Mutating a nanobody against a DUF4410 domain-containing protein from Pseudomonadota

Target sequence: MSKKKMLTAIVAVGLGMGVSHAAAQTAPCELHIWPAERMNSMTTGLLGGGLLDSALHGKKDARNKAQMASALDSPTQLDLLQSLDLKTLLSLPADIQVVRHEQPLERHSMNKVKTRRSDSKAACYSELIVADVFYQKAAIYGRSLKTLFMVRDFGSDDKIDFEYKAWGGNGLKLFPPKEGEDTVAALDELGTVFKKNFEEFAKNERTAVAARPKVAAK

Starting nanobody, numbered sequentially along the chain: QVQLQESGGGLVQAGGSLRLSCAASGRIGSPKVMGWYRQAPGKERELVATITRAGDTDYADSVRGRFTIARDNAKNTVYLQMNSLNPEDTAVYYCNALAWRVSGGGLRDYWGQGTQVTVSS

Modelled complex:
């Protein structure tokens, strides 16, 4: 017995029953996700930014950015996010459906646009935006990947009820690879740390929403 | 209709304990956050404790170490264990849930009607 027949029967039933069954098929909650447009690399050498330091790090930063763009391209960022239990990490409804957007949002508009970034009409609607992916190294202290995320939970009347934007950041042991080193392992590390950065962000987001000020409902 | 039903309030002597419960019913998904707020006569409502769906907790400084919040996600129920009560804990205690409706309403706060806690000296 086909579910199409049951669905058709529900829709075709008289006015009273049709109203009940139409309400029961309200669209599920949606989480819309976007990847980052921006990839950055900053390396500071032992010379602390002098002329020789600038020359050496300009080429290295360009190569790092190219490798990051390859290893964490838009589909990969979205796949990595979807490999995580987003509903648990962000305390979202169990029936949440993830809607992915391959085209990044412009980073400069992130704080200014207060309306939905998609055309969705779902009444239960949230957004997760990867705003920036940033490699950083200081000379003797270490290498890290930092990722800027933003979550926006929309309330009634299409207004943002809660918004949280913060960095997750964790160290790197393999990236960037030196000549002769295992490039595949170094690029795989970027994906692993990207997920770790999101888990860190998500924990902080949950703490922030729990601590948010309440406006008196009465 | 979404309803929050508090129980467990009452009169207790200073130093005593109470356990509040609040169950959310109706067409509501598992709340993003549940919590307890209180309002003493002549005062503004204040945060007592919150707990996220993942179990992250936060407490007002005035109750930290004396009160413990817990939740049962399967039952959409939050609890507040209140120990070492003193007269300054006397207030109406309100349950709060931040949640989406199952049938597609936007995120919003829901409030219970409140339960009186009175701590005698």
């Amino acid at each position: 017995m086909s579910k199409k027949k049951m669905l058709t029967a529900i829709v075709a039933v008289g006015l009273g029953m049709g109203v009940s069954h139409a309400a029961a098929q309200t669209a599920p909650c949606e989480l819309h996700i976007w990847p980052a447009e921006r990839m950055n690399s900053m390396t500071t050498g032992l010379l602390g930014g002098g002329l020789l330091d600038s020359a050496l790090h300009g080429k290295k930063d360009a190569r790092n950015k190219a490798q990051m763009a390859s290893a964490l391209d838009s589909p990969t960022q979205l796949d990595l996010l979807q490999s995580l239990d987003l509903k648990t990490l962000l305390s979202l409804p169990a029936d949440i459906q993830v809607v992915r957007h391959e085209q990044p949002l412009e980073r400069h508009s992130m704080n200014k646009v207060k309306t939905r970034r998609s055309d969705s009409k779902a009444a239960c609607y949230s957004e997760l935006i990867v705003a920036d992916v940033f490699y950083q190294k200081a000379a003797i202290y270490g290498r890290s990947l930092k990722t800027l995320f933003m979550v926006r939970d929309f309330g009634s009347d299409d207004k943002i009820d809660f918004e949280y934007k913060a960095w997750g950041g964790n160290g790197l042991k393999l990236f960037p690879p030196k000549e002769g080193e295992d490039t595949v392992a170094a690029l795989d590390e970027l994906g692993t740390v990207f997920k770790k950065n999101f888990e860190e962000f998500a924990k902080n987001e949950r703490t922030a929403v729990a601590a948010r000020p309440k406006v008196a409902a009465k | 209709q979404v309803q929050l039903q508090e129980s467990g309030g009452g009169l207790v002597q200073a130093g005593g304990s109470l356990r509040l419960s609040c169950a959310a019913s109706g067409r509501i998904g598992s709340p993003k956050v549940m919590g307890w707020y209180r309002q003493a006569p002549g005062k503004e409502r204040e945060l007592v404790a919150t707990i996220t769906r993942a179990g992250d907790t936060d407490y007002a400084d005035s109750v930290r170490g004396r009160f413990t919040i817990a939740r049962d996600n399967a039952k959409n129920t939050v609890y507040l264990q209140m120990n070492s009560l003193n007269p300054e804990d006397t207030a109406v205690y309100y349950c709060n849930a931040l949640a989406w409706r199952v049938s597609g309403g936007g995120l919003r706060d829901y409030w219970g009607q409140g339960t009186q806690v009175t701590v005698s000296s």

All structures and effects described here are computed predictions, not measurements.

Taken on its own, A54T appears to disfavor binding in the model. The CDR2 alanine rests against target R206, and with threonine there is no reliable pose to inspect. A branched side chain may be too bulky here. The starting sequence remains the working design.

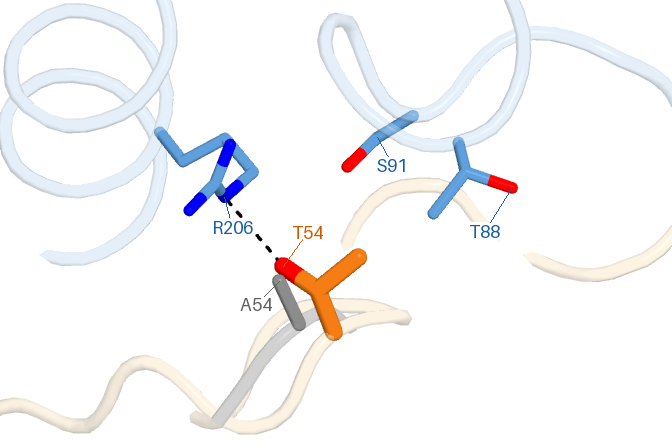
A54T near target T88, S91 and R206, with the old side chain gray, the new one orange and target residues blue. Here and below, any dashes link polar atoms that lie close in one sampled model; only those that persist from model to model count as bonds in the text.

The model says L98D greatly weakens the interface. This CDR3 leucine lies against target R212. Aspartate might seem a natural partner for arginine, but no convincing complex emerges, perhaps because the site needs nonpolar surface more than charge.

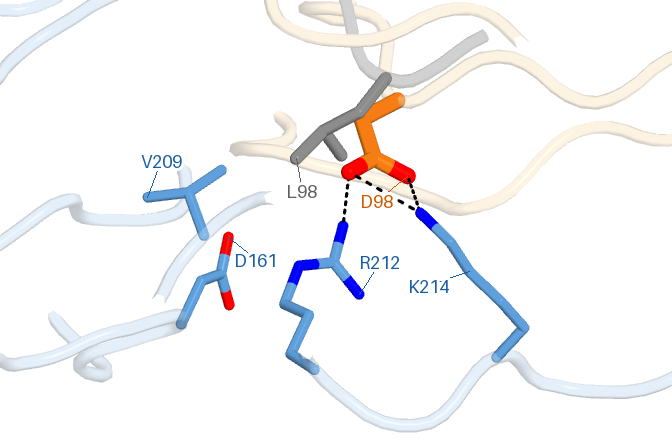
L98D near target V209, R212 and K214.

With L98Y, the complex is predicted to form more readily. Tyrosine keeps the R212 contact and also reaches target V209, so the broader ring probably covers this patch better. Framework Y37 and W111 gain hydrogen bonds to target K214 and the V215 backbone, respectively, while binder K32 loses its salt bridge to E205. L98Y joins the working design.

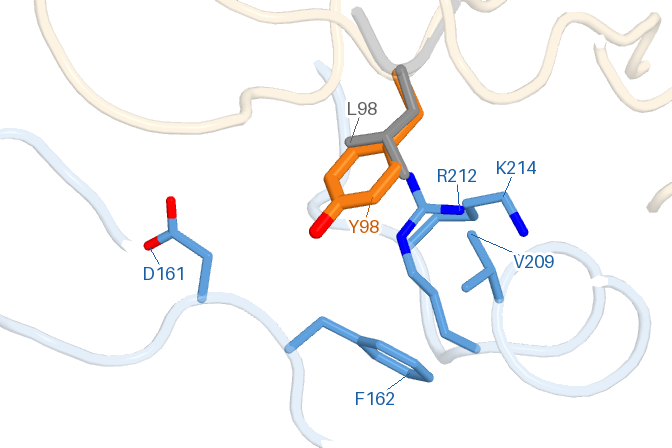
L98Y near target V209, R212 and K214.

By itself, K32R appears to hurt predicted binding. The CDR1 lysine touches target S91 and pairs with D153. Arginine keeps both and adds an E205 salt bridge, V209 packing and a hydrogen bond to the L90 backbone. Binder W100 gains target C29, but binder D56 loses its salt bridge to K203. These contacts don't readily explain the decline, and lysine stays.

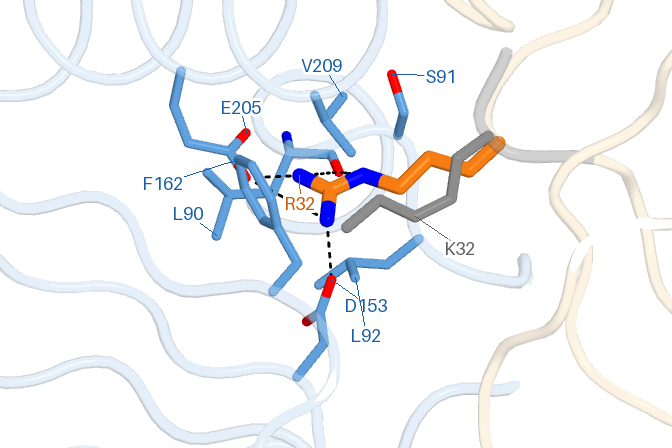
K32R near target L90, S91, D153 and E205.

The model has T52I weakening the interface severely. The CDR2 threonine sits against target R206, and the isoleucine variant cannot be placed with confidence. Extra bulk or the missing hydroxyl could be responsible.

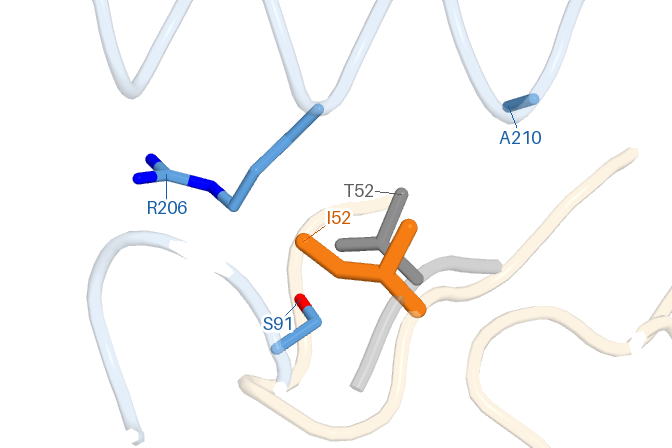
T52I near target S91, R206 and A210.

With A54V/D56Y/D109G, the complex is expected to form far less readily. The variant enlarges the alanine beside target R206 and removes two acids: D56, paired with target K203 and R206, and CDR3 D109, paired with R212. No dependable pose remains. Lost charge pairing is a plausible cause, but the blame can't be divided.

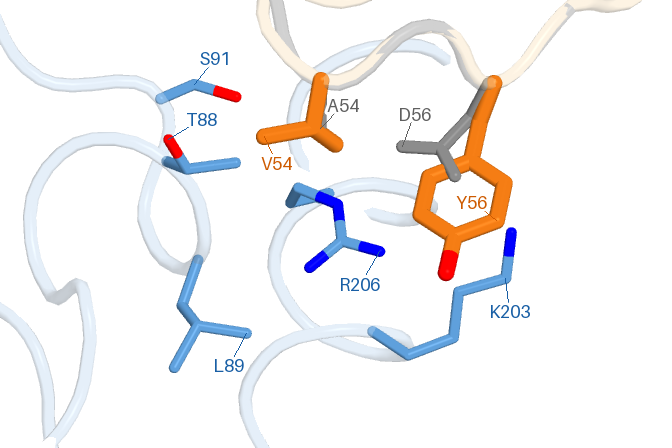
D56Y and A54V, laid onto the earlier design's pose, near target T88, K203 and R206.

Alone, D109L appears strongly unfavorable for predicted binding. Leucine cannot replace the aspartate's salt bridge to target R212, and the model finds no credible arrangement. This single mutation suggests that the acid matters in its own right.

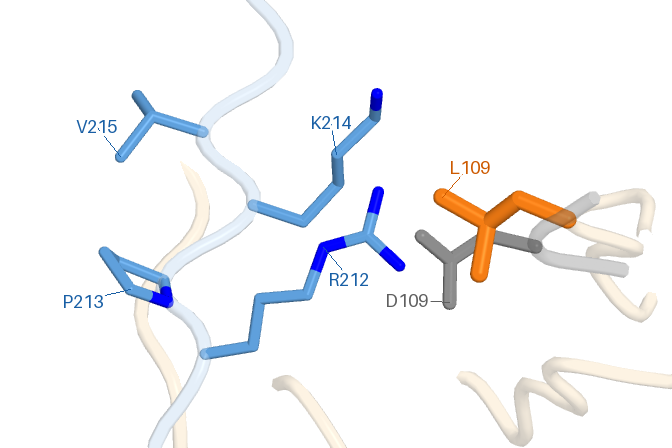
D109L near target R212 and K214.

According to the model, L107H weakens the interface. The CDR3 leucine packs against target D153. The histidine variant trades that for a hydrogen bond from its backbone to target D161, and binder W100 loses contact with P93. Even beside acidic residues, nonpolar packing seems the better fit. Leucine stays.

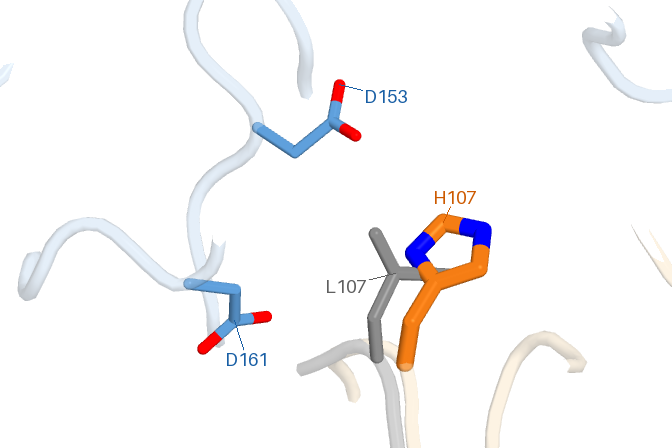
L107H near target D153 and D161.

After Y98E, the complex is predicted to form much less readily. The ring that covered target V209 and R212 is gone, and the pose becomes uncertain. Both acids have now fared badly at 98, which points to a need for hydrophobic bulk despite the nearby positive charge.

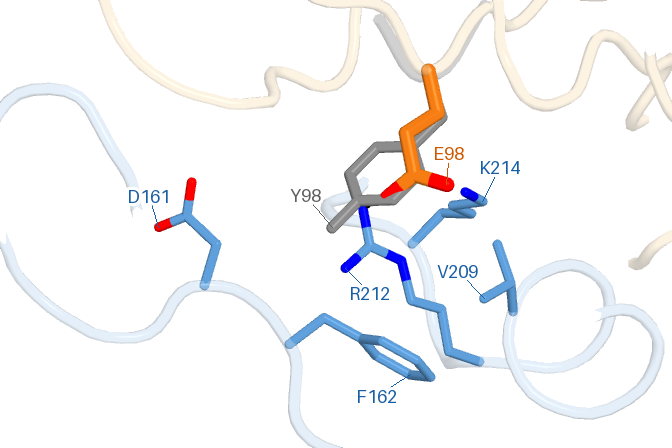
Y98E near target V209, R212 and K214.

Taken together, D56Q/G104N/G105D appears to disfavor binding heavily in the model. Glutamine removes the charge that paired with target K203 and R206. The two CDR3 glycines only graze target A123, with G105 also near S156, but their flexibility may help shape the loop. Without a trustworthy pose or separate variants, the cause stays open.

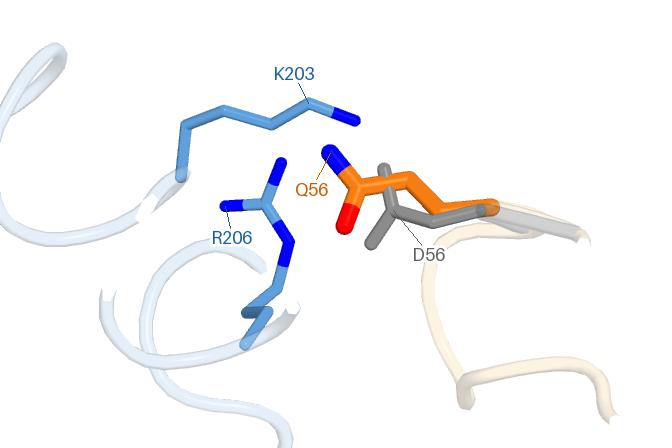
D56Q, laid onto the earlier design's pose, near target K203 and R206.

The model says T50S leaves the interface essentially intact. Either side chain at this CDR2 position just brushes target A210, so the methyl group seems to contribute little. The working design keeps threonine.

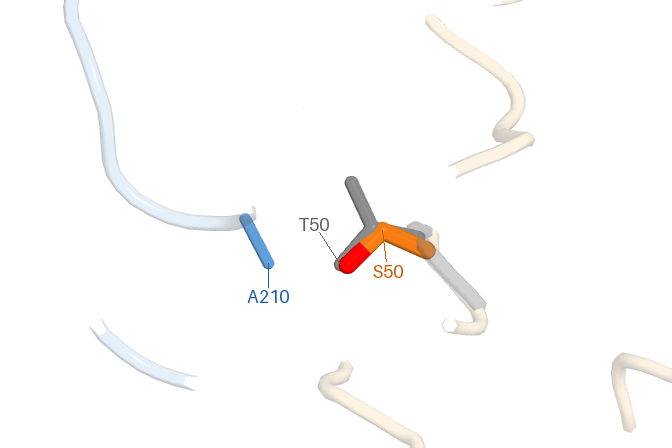
T50S near target A210.

With R53S, the complex is predicted to form more readily. The CDR2 arginine lies along target S91, P93 and A94 and hydrogen-bonds to the L92 backbone, whereas serine hardly reaches S91. The contacts alone don't explain the gain, though a long, charged side chain may be costly to hold against this loop. R53S is carried forward.

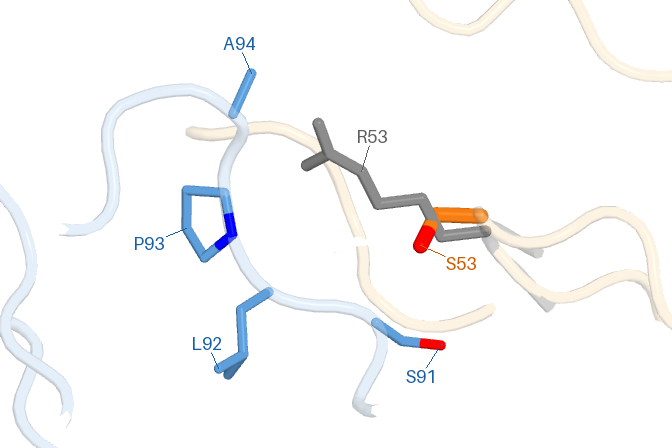
R53S near target S91, L92, P93 and A94.

As a set, V33F/T50D/T52V appears very unfavorable for predicted binding. In CDR1, F33 touches target V209 and A210 just as valine did. D50 gains a salt bridge to target R206, and V52 packs on S91 and R206, which threonine by now only skims. Other contacts appear too, but binder A54 loses its hold on R206. Crowding around the target helix is possible, though no single mutation can be blamed.

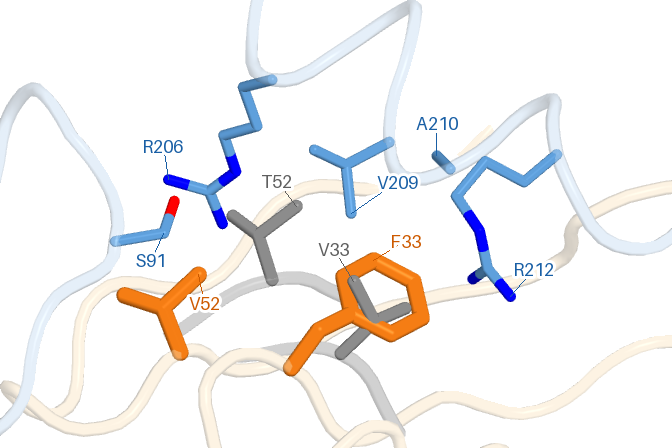
V33F and T52V near target S91, R206, V209 and A210.

The model says G29Y/K32R/R101S greatly strengthens the interface. CDR1 G29 had no stable contact, while tyrosine nestles against target T26, C29, P93 and C124 and hydrogen-bonds to the A27 backbone. R32 keeps lysine's links to target L90 and D153 and adds hydrogen bonds to S91, an E205 salt bridge and V209 packing. CDR3 S101 lightly touches target A123, where arginine had no steady partner. Binder S30 also gains packing on P93, and binder S53 and W100 bond to the backbones of S91 and F154, respectively.

The newly covered patch is a tempting explanation, especially since K32R alone did worse in an earlier background, but this variant isolates none of the mutations. All three enter the working design.

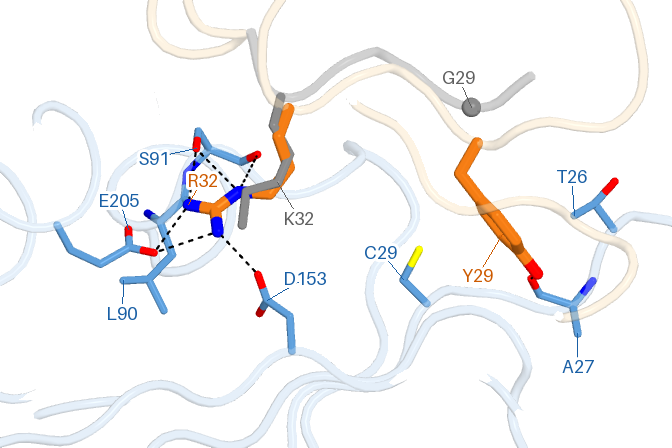
K32R and G29Y near target T26, A27, C29, S91, D153 and E205.

With S30D, the complex is expected to form about as readily as before. The CDR1 aspartate retains serine's packing on target P93 and adds a hydrogen bond to the A94 backbone, which may only repay the cost of displacing water. Serine stays.

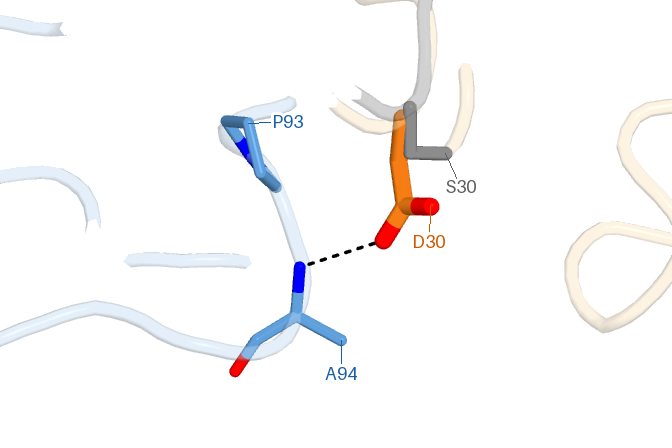
S30D near target P93 and A94.

On its own, Y29F appears binding-neutral in the model. Phenylalanine keeps target C29, P93 and C124 but gives up T26 and the A27 hydrogen bond. The hydroxyl therefore looks dispensable, and any benefit here probably comes from the ring. Tyrosine is retained.

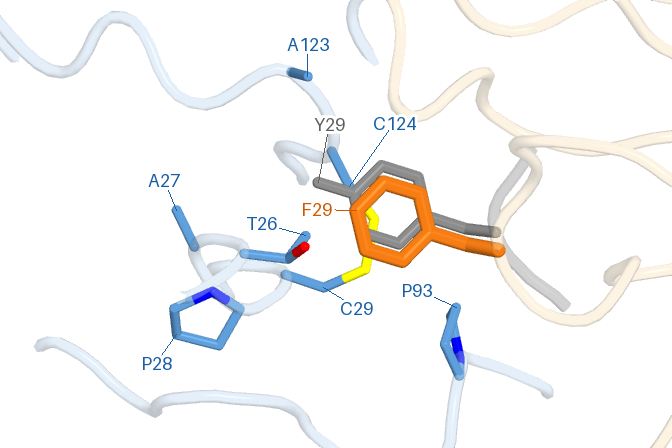
Y29F near target T26, A27, C29, P93 and C124.

The best design overall carries G29Y/K32R/R53S/L98Y/R101S, with a confidently modelled interface and far better predicted binding than the start.

Final sequence: QVQLQESGGGLVQAGGSLRLSCAASGRIYSPRVMGWYRQAPGKERELVATITSAGDTDYADSVRGRFTIARDNAKNTVYLQMNSLNPEDTAVYYCNAYAWSVSGGGLRDYWGQGTQVTVSS

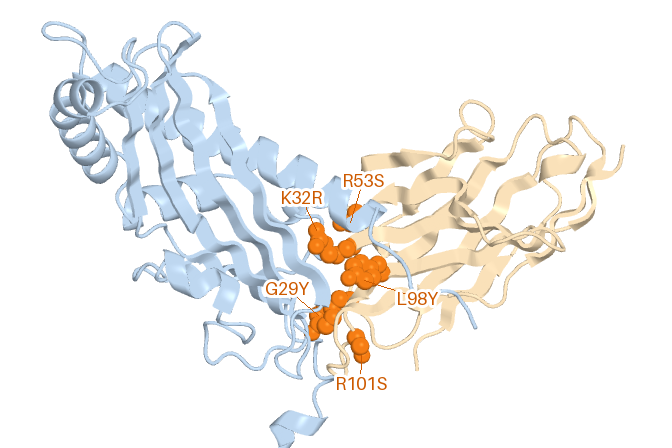
The whole final complex, with the target pale blue, the binder pale orange and side chains that differ from the start as orange spheres.

Against this target, the predictions favor aromatic rings on two patches: tyrosine or phenylalanine at binder 29 against target C29, P93 and C124, and tyrosine at 98 against V209 and R212. Binder W100, never varied, also packs on target L92, P93, C124 and D153.

They favor keeping D109 opposite target R212 and, less certainly, D56 opposite R206, since D56 only changed alongside other residues. A basic residue at 32 pairs with target D153, although arginine is supported only in the company of Y29 and S101. Leucine suits 107 better than histidine, and CDR2 does best with small side chains: T52, S53 and A54. Positions 30 and 50 tolerate the modest swaps tried singly.

The predictions argue against acids at 98, removing the acid at 109, and added bulk at 52 or 54 beside target R206. An extra hydrogen bond or salt bridge is not enough reason to keep a mutation.